Engineer: The target is an archaeal polymerase beta nucleotidyltransferase domain-containing protein: MKTKSIKIERSIEEIIEILKNFDFIHSVLLFGSRARGKTGRDTDICIIPSRELSLRDRLSIDSAVPSGVDISIYFDLPIHIRKRISEEGKVLYTKDMYHLLTLFKENDSEYSGYKRYREYYNKAIRETMRKRINRRAG

The starting antibody Fv, numbered sequentially along each chain, is: VH: QVQLVQSGAEVRKPGASVKVSCKASGDSFSSYGYSWVRQAPGQGLEWMGSIFVLFGQTAYAQKFQGRVTITADESTSTAYMELSSLRSEDTAIYYCARRILNSFVLDSWGKGTLVTVSS VL: DIQMTQSPSTLSASIGDRVTITCRASEGINKWLAWYQQKPGKAPKLLIYKASNLESGAPSRFSGSGSGTDFTLTISSLQPDDFATYYCQQDLKVPLTFGGGTKLEIK

Computed backbone of the complex, before any changes:
Amino acid sequence: MKTKSIKIERSIEEIIEILKNFDFIHSVLLFGSRARGKTGRDTDICIIPSRELSLRDRLSIDSAVPSGVDISIYFDLPIHIRKRISEEGKVLYTKDMYHLLTLFKENDSEYSGYKRYREYYNKAIRETMRKRINRRAG
Amino acid sequence: QVQLVQSGAEVRKPGASVKVSCKASGDSFSSYGYSWVRQAPGQGLEWMGSIFVLFGQTAYAQKFQGRVTITADESTSTAYMELSSLRSEDTAIYYCARRILNSFVLDSWGKGTLVTVSS
Amino acid sequence: DIQMTQSPSTLSASIGDRVTITCRASEGINKWLAWYQQKPGKAPKLLIYKASNLESGAPSRFSGSGSGTDFTLTISSLQPDDFATYYCQQDLKVPLTFGGGTKLEIK
Repeated sequence: MKTKSIKIERSIEEIIEILKNFDFIHSVLLFGSRARGKTGRDTDICIIPSRELSLRDRLSIDSAVPSGVDISIYFDLPIHIRKRISEEGKVLYTKDMYHLLTLFKENDSEYSGYKRYREYYNKAIRETMRKRINRRAG
Repeated sequence: QVQLVQSGAEVRKPGASVKVSCKASGDSFSSYGYSWVRQAPGQGLEWMGSIFVLFGQTAYAQKFQGRVTITADESTSTAYMELSSLRSEDTAIYYCARRILNSFVLDSWGKGTLVTVSS
Repeated sequence: DIQMTQSPSTLSASIGDRVTITCRASEGINKWLAWYQQKPGKAPKLLIYKASNLESGAPSRFSGSGSGTDFTLTISSLQPDDFATYYCQQDLKVPLTFGGGTKLEIK
């Protein structure tokens, strides 16, 4: 018998309190609302950091949150998913709502230049991966 | 539908302070942001500042920084704007307005509160 | 700060006319522009958001267009109820800024 995931309905409030302990987490959103037929994500938590996250930062988040909690980092996501978050996401926690809203509008404004948004996302992912590789080599 | 009920007209002398209230009727006061916009006689609209109630976070126009304080009381569903060190050019109608969540767009407005600053 | 410039400041028109009011931002704001209508002695009322989206309950003769820095509010066939002052507002970022207004008067 394969390992069965324990369905743990964690209080969203508990998860927020855990995440607030990280000084580099600027905002936390709930998204992935169900327009669901057969498949699709039920609920997802999106973290918006105040800086680029190292591998150590990411592992710290993974260690602190309960298993079964889906955590996404905003800047890792494709531009069209970030646009959906800005329009449909529920803000659960933020250090600065005005910065958050400005970030969302600037990101959405760039989405109309679809090619530009894809290039920006791909560049950010490549840079994050290069930094991880360089740190391990160093 | 939300209704924003503002406090009545005020008369003040230069150097005084004024505090205007904006009571929201309807659900979910804490889920919205509220802005204060003023309009001097015969002039246009001027944003003074805003508050997101749930997070207690404010922003102010630089022109009013240090003179304006925006607060909210969740128990009474009321936002407040206090303007200190009043001058004659502060004579205006002061509007409160509700912001759509995840937006700076002002979708509901109070009727305004006239503040007259005269000696 | 993003400056918003409206033109004309005053516009005279007759019932049935097609009316166009313009708004220019000092820097790119993409589609993050709202239009408000204000009648004398009353509070402003949201008319259009995201440059071209008509607010619920607003008459279909109103339309908005533009993106970037140049925006237009159009009234396709002017009605008596439309004589008012119109303001644009950038809603991209704080500080929020309004245009100087366009007063629409009966000819």

Analyst: All structures are computed, and binding outcomes come from scoring their interfaces rather than from measurement.

Engineer: What does H:Leu54Glu + H:Phe104Leu do in the heavy chain?

Analyst: H:Leu54 in CDR-H2 has no stable contact, while H:Phe104 in CDR-H3 rests against target Tyr98, Leu101 and Lys105. The mutant outperforms the start in silico and becomes the parent sequence. Leucine keeps only the Tyr98 contact and glutamate finds no partner, so these contacts leave the gain unexplained.

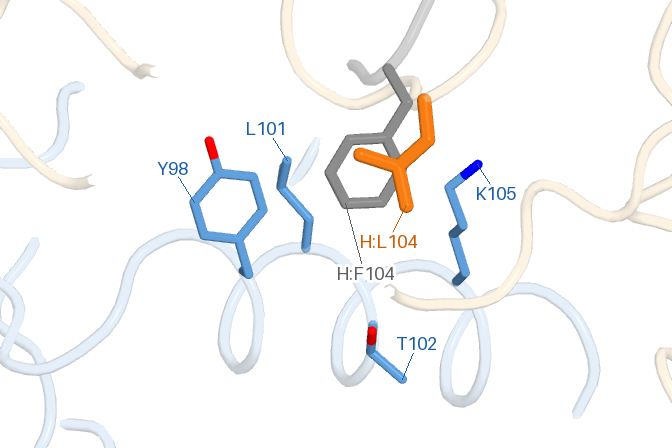
H:Phe104Leu beside target Tyr98, Leu101 and Lys105, with the old side chain gray, the new one orange and target residues blue. Only one of the repeated predictions is pictured each time, with dashes for its possible hydrogen bonds; a bond that most other predictions lack is treated as absent in the text.

Engineer: And H:Gln57Asn + L:Lys93Arg, which involves the light chain too?

Analyst: H:Gln57 in CDR-H2 hydrogen-bonds to the backbone of target Thr94 and Met97 and touches Asp96. L:Lys93 in CDR-L3 meets target Thr102. The pair is predicted to be harmless, without improving on the parent sequence, which stays. Asparagine bonds to the Lys95 and Met97 backbone and arginine still meets Thr102, suggesting that similar side chains do similar jobs.

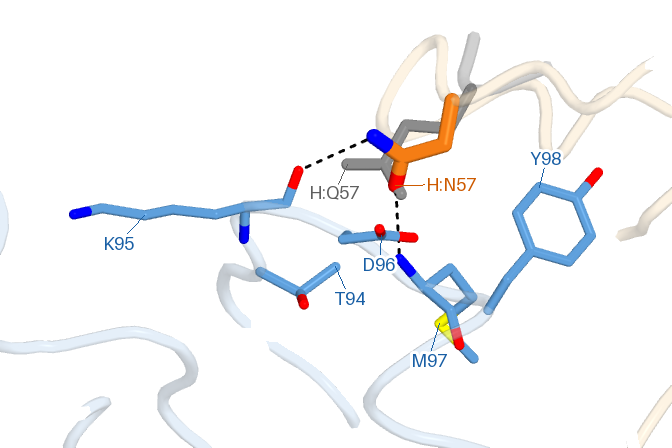
H:Gln57Asn beside target Thr94 through Tyr98.

Engineer: What about H:Gln57Asn + H:Arg99Asn + H:Leu106Pro?

Analyst: H:Gln57 holds the same backbone. In CDR-H3, H:Arg99 touches and hydrogen-bonds to target Tyr98, and H:Leu106 has no regular partner. This mutant is superior by the score and is carried forward. H:Asn57 contacts Met97 and Tyr98, neither new CDR-H3 residue engages the target, and L:Lys50 gains a salt bridge to target Glu87. The loop may settle differently, but no edit is isolated.

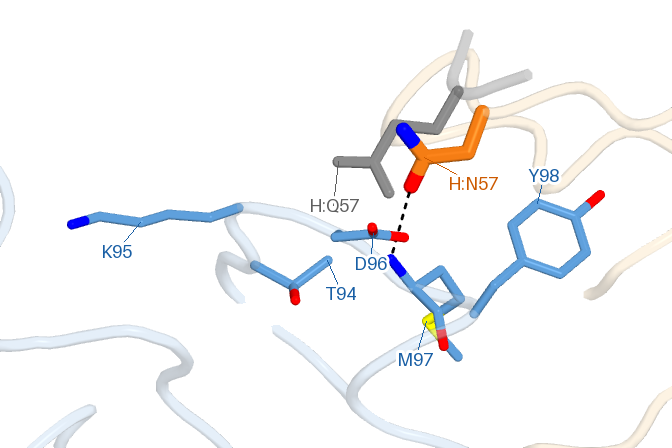
H:Gln57Asn with target Asp96, Met97 and Tyr98.

Engineer: How does H:Phe52Leu + H:Asn57Asp + L:Trp32Tyr fare?

Analyst: H:Phe52 in CDR-H2 lies against target Met97, Tyr98 and Leu101, and H:Asn57 bonds to the Met97 backbone. L:Trp32 in CDR-L1 covers target Lys105 and Asp108. The mutant is far inferior by the score and is dropped. No reliable binding arrangement emerges, perhaps because two aromatic contacts shrink as a charge arrives near target Asp96.

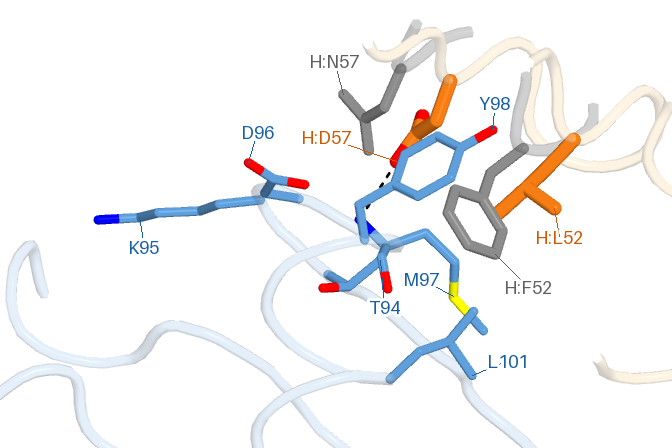
H:Asn57Asp + H:Phe52Leu near target Asp96, Met97, Tyr98 and Leu101.

Engineer: What happens with L:Asn53Thr + L:Lys93Arg?

Analyst: Neither L:Asn53 in CDR-L2 nor L:Lys93 consistently touches the target in the current parent sequence. The edits are predicted to be helpful and both are kept. The new residues also lack stable contacts. H:Ser50 gains a hydrogen bond to target Tyr98, so the benefit may be indirect.

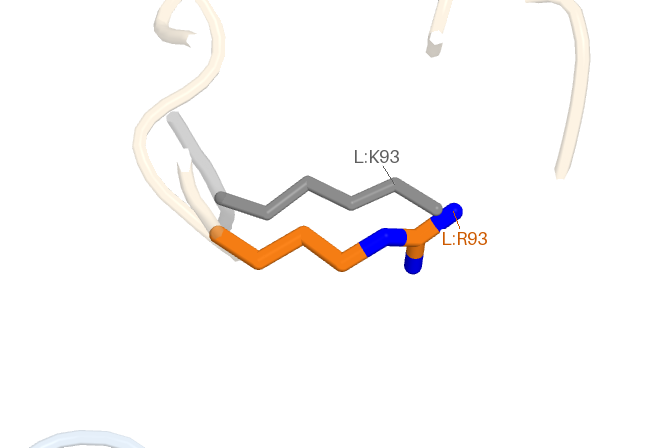
L:Lys93Arg, with no target residue close enough to draw.

Engineer: And H:Glu54Ser + H:Asn102Val + L:Leu92Met?

Analyst: H:Glu54 grazes target Val91, H:Asn102 in CDR-H3 hydrogen-bonds to the target Gly89 backbone, and L:Leu92 in CDR-L3 brushes target Lys105. This mutant underperforms badly in silico and is discarded. Methionine reaches Lys105 and Glu106, but serine has no partner, valine loses the Gly89 bond and H:Ser50 loses its Tyr98 bonds. The added packing probably cannot replace them.

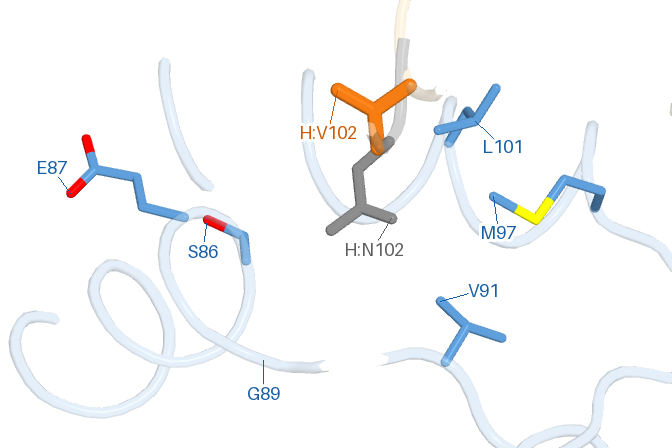
H:Asn102Val near target Ser86, Gly89 and Leu101.

Engineer: What about H:Asn102Val + H:Ser103Asn?

Analyst: H:Asn102 holds target Gly89, while its neighbor H:Ser103 only skims target Leu101. The pair is inferior by the score, so the parent sequence stands. Both new residues merely graze target Lys105. Valine's side chain cannot hydrogen-bond, a plausible cost in both mutants carrying it.

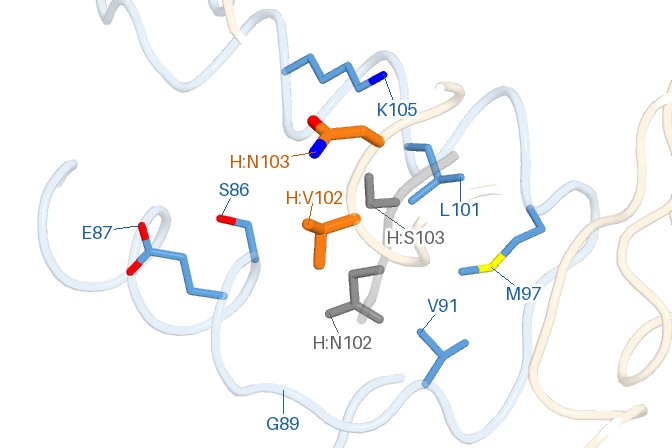
H:Asn102Val + H:Ser103Asn near target Gly89, Leu101 and Lys105.

Engineer: What does H:Ile51Tyr + L:Asp91Lys do?

Analyst: H:Ile51 in CDR-H2 brushes target Tyr98, and L:Asp91 in CDR-L3 bonds through its backbone to target Lys105. The combination is predicted to be very harmful and is dropped. That bond survives and tyrosine adds a backbone bond to Tyr98, but the H:Asn102 bond to Gly89 disappears. Placing a positive charge beside Lys105 may also cause repulsion.

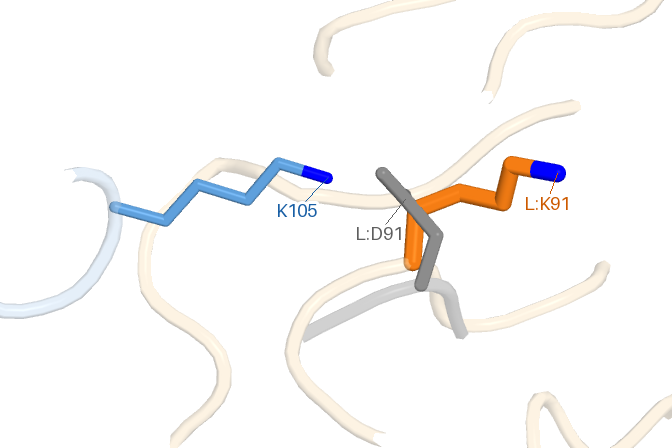
L:Asp91Lys beside target Lys105, with the old binder laid onto the new pose.

Engineer: How about H:Glu54Leu + H:Leu104Gln?

Analyst: H:Glu54 hardly reaches target Val91, and H:Leu104 now sits against target Tyr98 and Leu101. The mutant underperforms in silico and is not kept. H:Leu54 gains packing with target Val91 and Leu92, but H:Gln104 leaves Tyr98 and H:Ser50 loses its bonds there. A polar amide may suit this hydrophobic patch poorly.

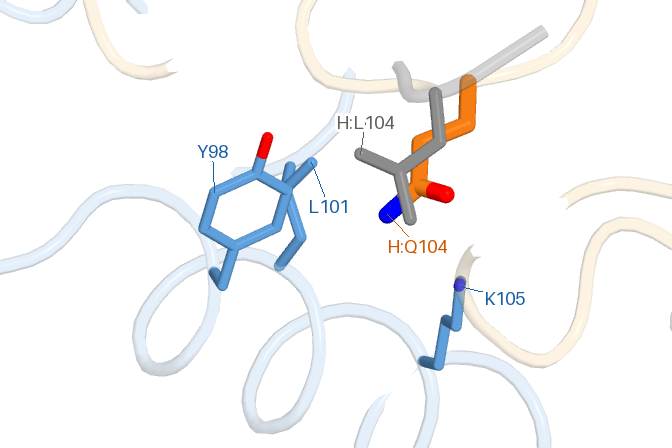
H:Leu104Gln with target Tyr98, Leu101 and Lys105.

Engineer: And H:Asn57Phe + H:Thr58Asp?

Analyst: H:Asn57 bonds to the backbone of target Lys95 and Met97, while H:Thr58 skims Tyr98. The score is about level, and the parent sequence stays. Phenylalanine lies along target Thr94 through Met97, and aspartate remains peripheral. Packing may compensate for the lost hydrogen bonds.

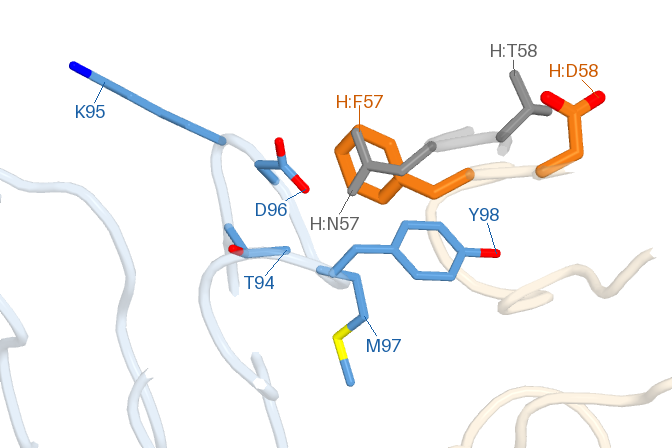
H:Asn57Phe + H:Thr58Asp along target Thr94 through Tyr98.

Engineer: What comes of H:Phe52Tyr + H:Ser103Arg?

Analyst: H:Phe52 covers target Met97, Tyr98 and Leu101, the last of which H:Ser103 brushes. The edits are predicted to be harmful and are left behind. Tyrosine gains a backbone bond to Tyr98 but loses Leu101, arginine only grazes target Lys105, and H:Asn102 releases Gly89. Either the hydroxyl or the bulky cation could disturb the fit.

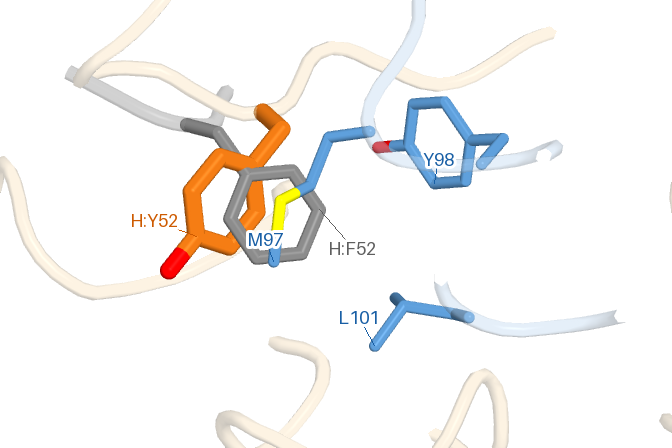
H:Phe52Tyr against target Met97, Tyr98 and Leu101.

Engineer: What about H:Phe52Ile + H:Phe55Ile?

Analyst: H:Phe52 occupies that same patch, and H:Phe55, also in CDR-H2, spans target Val91 through Thr94 plus Met97. This mutant is far inferior by the score and is discarded. Its placement is too uncertain to assign contacts. Branched isoleucine may be a poor substitute for the flat ring at H:52, though both positions change together.

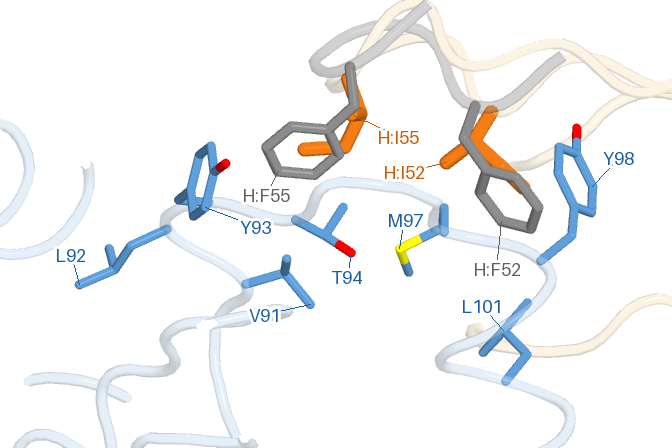
H:Phe55Ile + H:Phe52Ile near target Val91, Tyr93, Met97 and Tyr98.

Engineer: And H:Phe55Tyr + H:Asn57Gln?

Analyst: H:Phe55 lies along the target's Val91 strand, and H:Asn57 holds the Lys95 and Met97 backbone. The pair underperforms in silico, leaving the parent sequence unchanged. Tyrosine bonds to the Val91 backbone but gives up target Leu92 and Tyr93, while glutamine bonds to Thr94 and Met97. H:Asn102 again loses Gly89, and these losses may outweigh the new bonds.

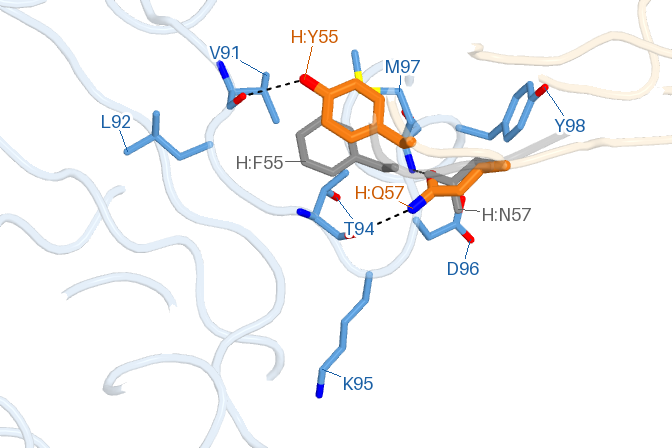
H:Asn57Gln + H:Phe55Tyr beside target Val91, Thr94 and Met97.

Engineer: How does H:Phe52Asp + L:Lys50Arg fare?

Analyst: H:Phe52 contacts target Met97, Tyr98 and Leu101, and L:Lys50 in CDR-L2 pairs with target Glu87. The mutant is predicted to be very harmful and is dropped. Aspartate retains Met97 and Tyr98 but not Leu101, and arginine loses the salt bridge. That loss and a charge on a hydrophobic surface could both contribute.

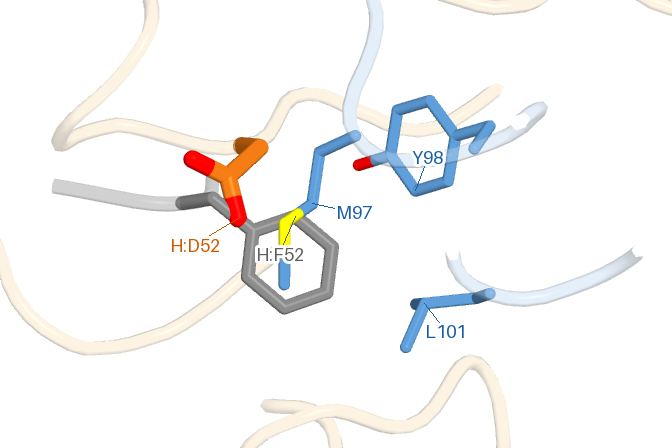
H:Phe52Asp with target Met97, Tyr98 and Leu101.

Engineer: What does H:Glu54Ala + H:Phe55Val do?

Analyst: H:Glu54 skims target Val91, and H:Phe55 covers Val91 through Thr94 and Met97. The mutant is superior by the score and becomes the parent sequence. Alanine still skims Val91, and valine keeps Tyr93, Thr94 and Met97. Elsewhere, H:Ser28 and H:Ser31 reach target Lys90, and H:Leu101 meets target Glu88. Smaller side chains may let neighboring loops approach.

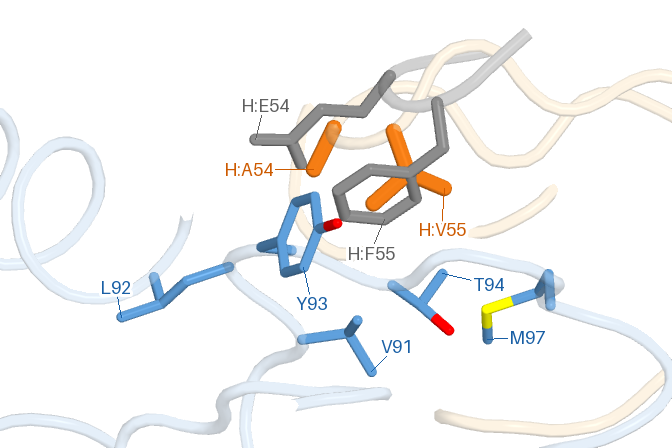
H:Phe55Val + H:Glu54Ala along target Val91 through Thr94 and Met97.

Engineer: And H:Ser31Phe + H:Ala54Leu + H:Asn57Gln?

Analyst: H:Ser31 in CDR-H1 touches target Lys90, H:Ala54 grazes Val91, and H:Asn57 bonds to the Met97 backbone. This mutant outperforms the parent sequence in silico and replaces it. Phenylalanine contacts target Ile6, Lys90 and Leu92, leucine contacts Ile8 and Leu92, and glutamine bonds to the Thr94 and Met97 backbone. Broader hydrophobic coverage probably helps, although the three edits share the credit.

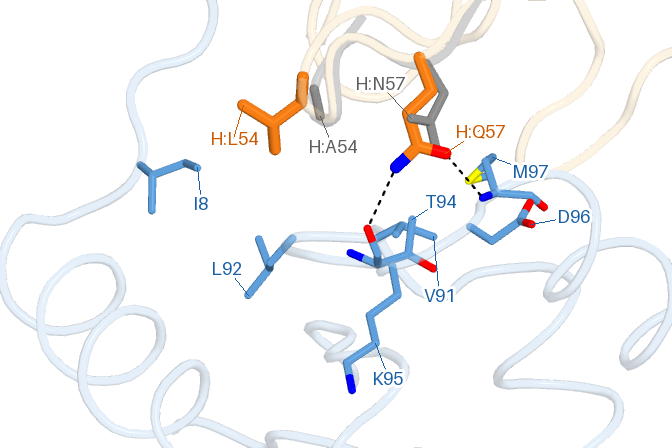
H:Asn57Gln + H:Ala54Leu near target Ile8, Leu92, Thr94 and Met97.

Engineer: What about H:Phe31Lys + H:Leu54Glu?

Analyst: Together, H:Phe31 and H:Leu54 cover target Ile6, Ile8, Lys90 and Leu92. The pair is inferior by the score and is not kept. Lysine has no stable contact, and glutamate only brushes Lys90 and Val91. Charged side chains seem unable to replace the packing on this mostly nonpolar patch.

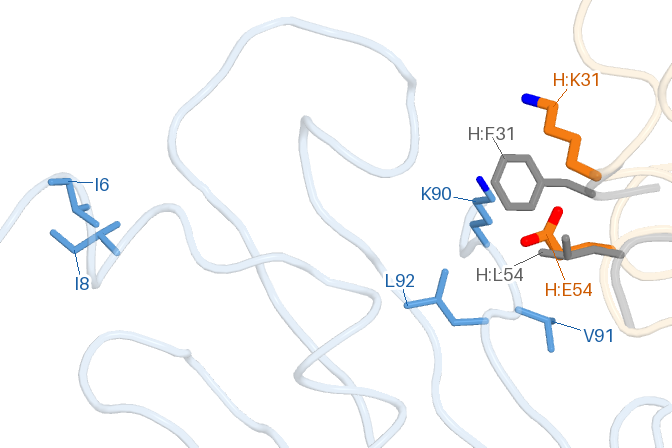
H:Phe31Lys + H:Leu54Glu near target Ile6, Ile8, Lys90 and Leu92.

Engineer: Which design is best overall?

Analyst: The parent sequence formed by H:Ser31Phe + H:Ala54Leu + H:Asn57Gln is far superior to the start by the score, with a confidently predicted interface. H:54 and H:57 are back to their starting residues, leaving H:Ser31Phe + H:Phe55Val + H:Arg99Asn + H:Phe104Leu + H:Leu106Pro + L:Asn53Thr + L:Lys93Arg as the net change.

Its sequence is: VH: QVQLVQSGAEVRKPGASVKVSCKASGDSFSFYGYSWVRQAPGQGLEWMGSIFVLVGQTAYAQKFQGRVTITADESTSTAYMELSSLRSEDTAIYYCARNILNSLVPDSWGKGTLVTVSS VL: DIQMTQSPSTLSASIGDRVTITCRASEGINKWLAWYQQKPGKAPKLLIYKASTLESGAPSRFSGSGSGTDFTLTISSLQPDDFATYYCQQDLRVPLTFGGGTKLEIK

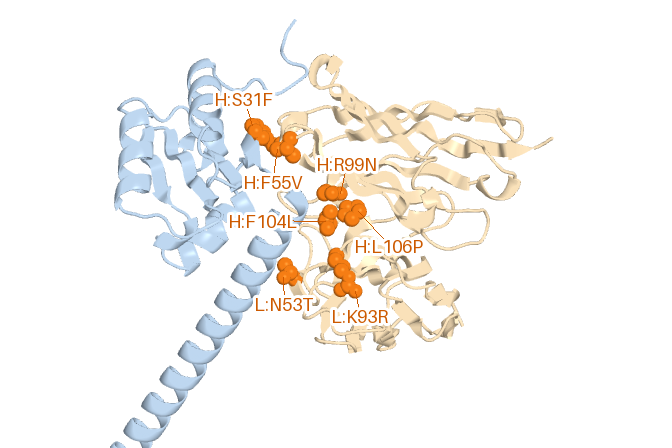
The whole final complex, with the target pale blue, the binder pale orange and side chains differing from the start as orange spheres.

Engineer: What does this target want from a binder?

Analyst: The predictions favor nonpolar coverage of two patches: H:Phe52 and H:Leu104 around target Tyr98 and Leu101, and H:Phe31 and H:Leu54 around target Ile6, Ile8 and Leu92, with compact H:Val55 on the strand. They also favor amides against the target's backbone, especially H:Asn102 at Gly89, whereas H:57 is more tolerant. In the light chain, L:Trp32 rests on target Lys105 and Asp108, L:Lys31 pairs with Asp108, and L:Lys50 pairs with Glu87 and Asp108.

The predictions argue against replacing H:Phe52 or H:Asn102, putting polar or charged residues on the two patches once they are covered, and placing lysine at L:91. Every mutant combines edits, so each of these preferences remains an inference.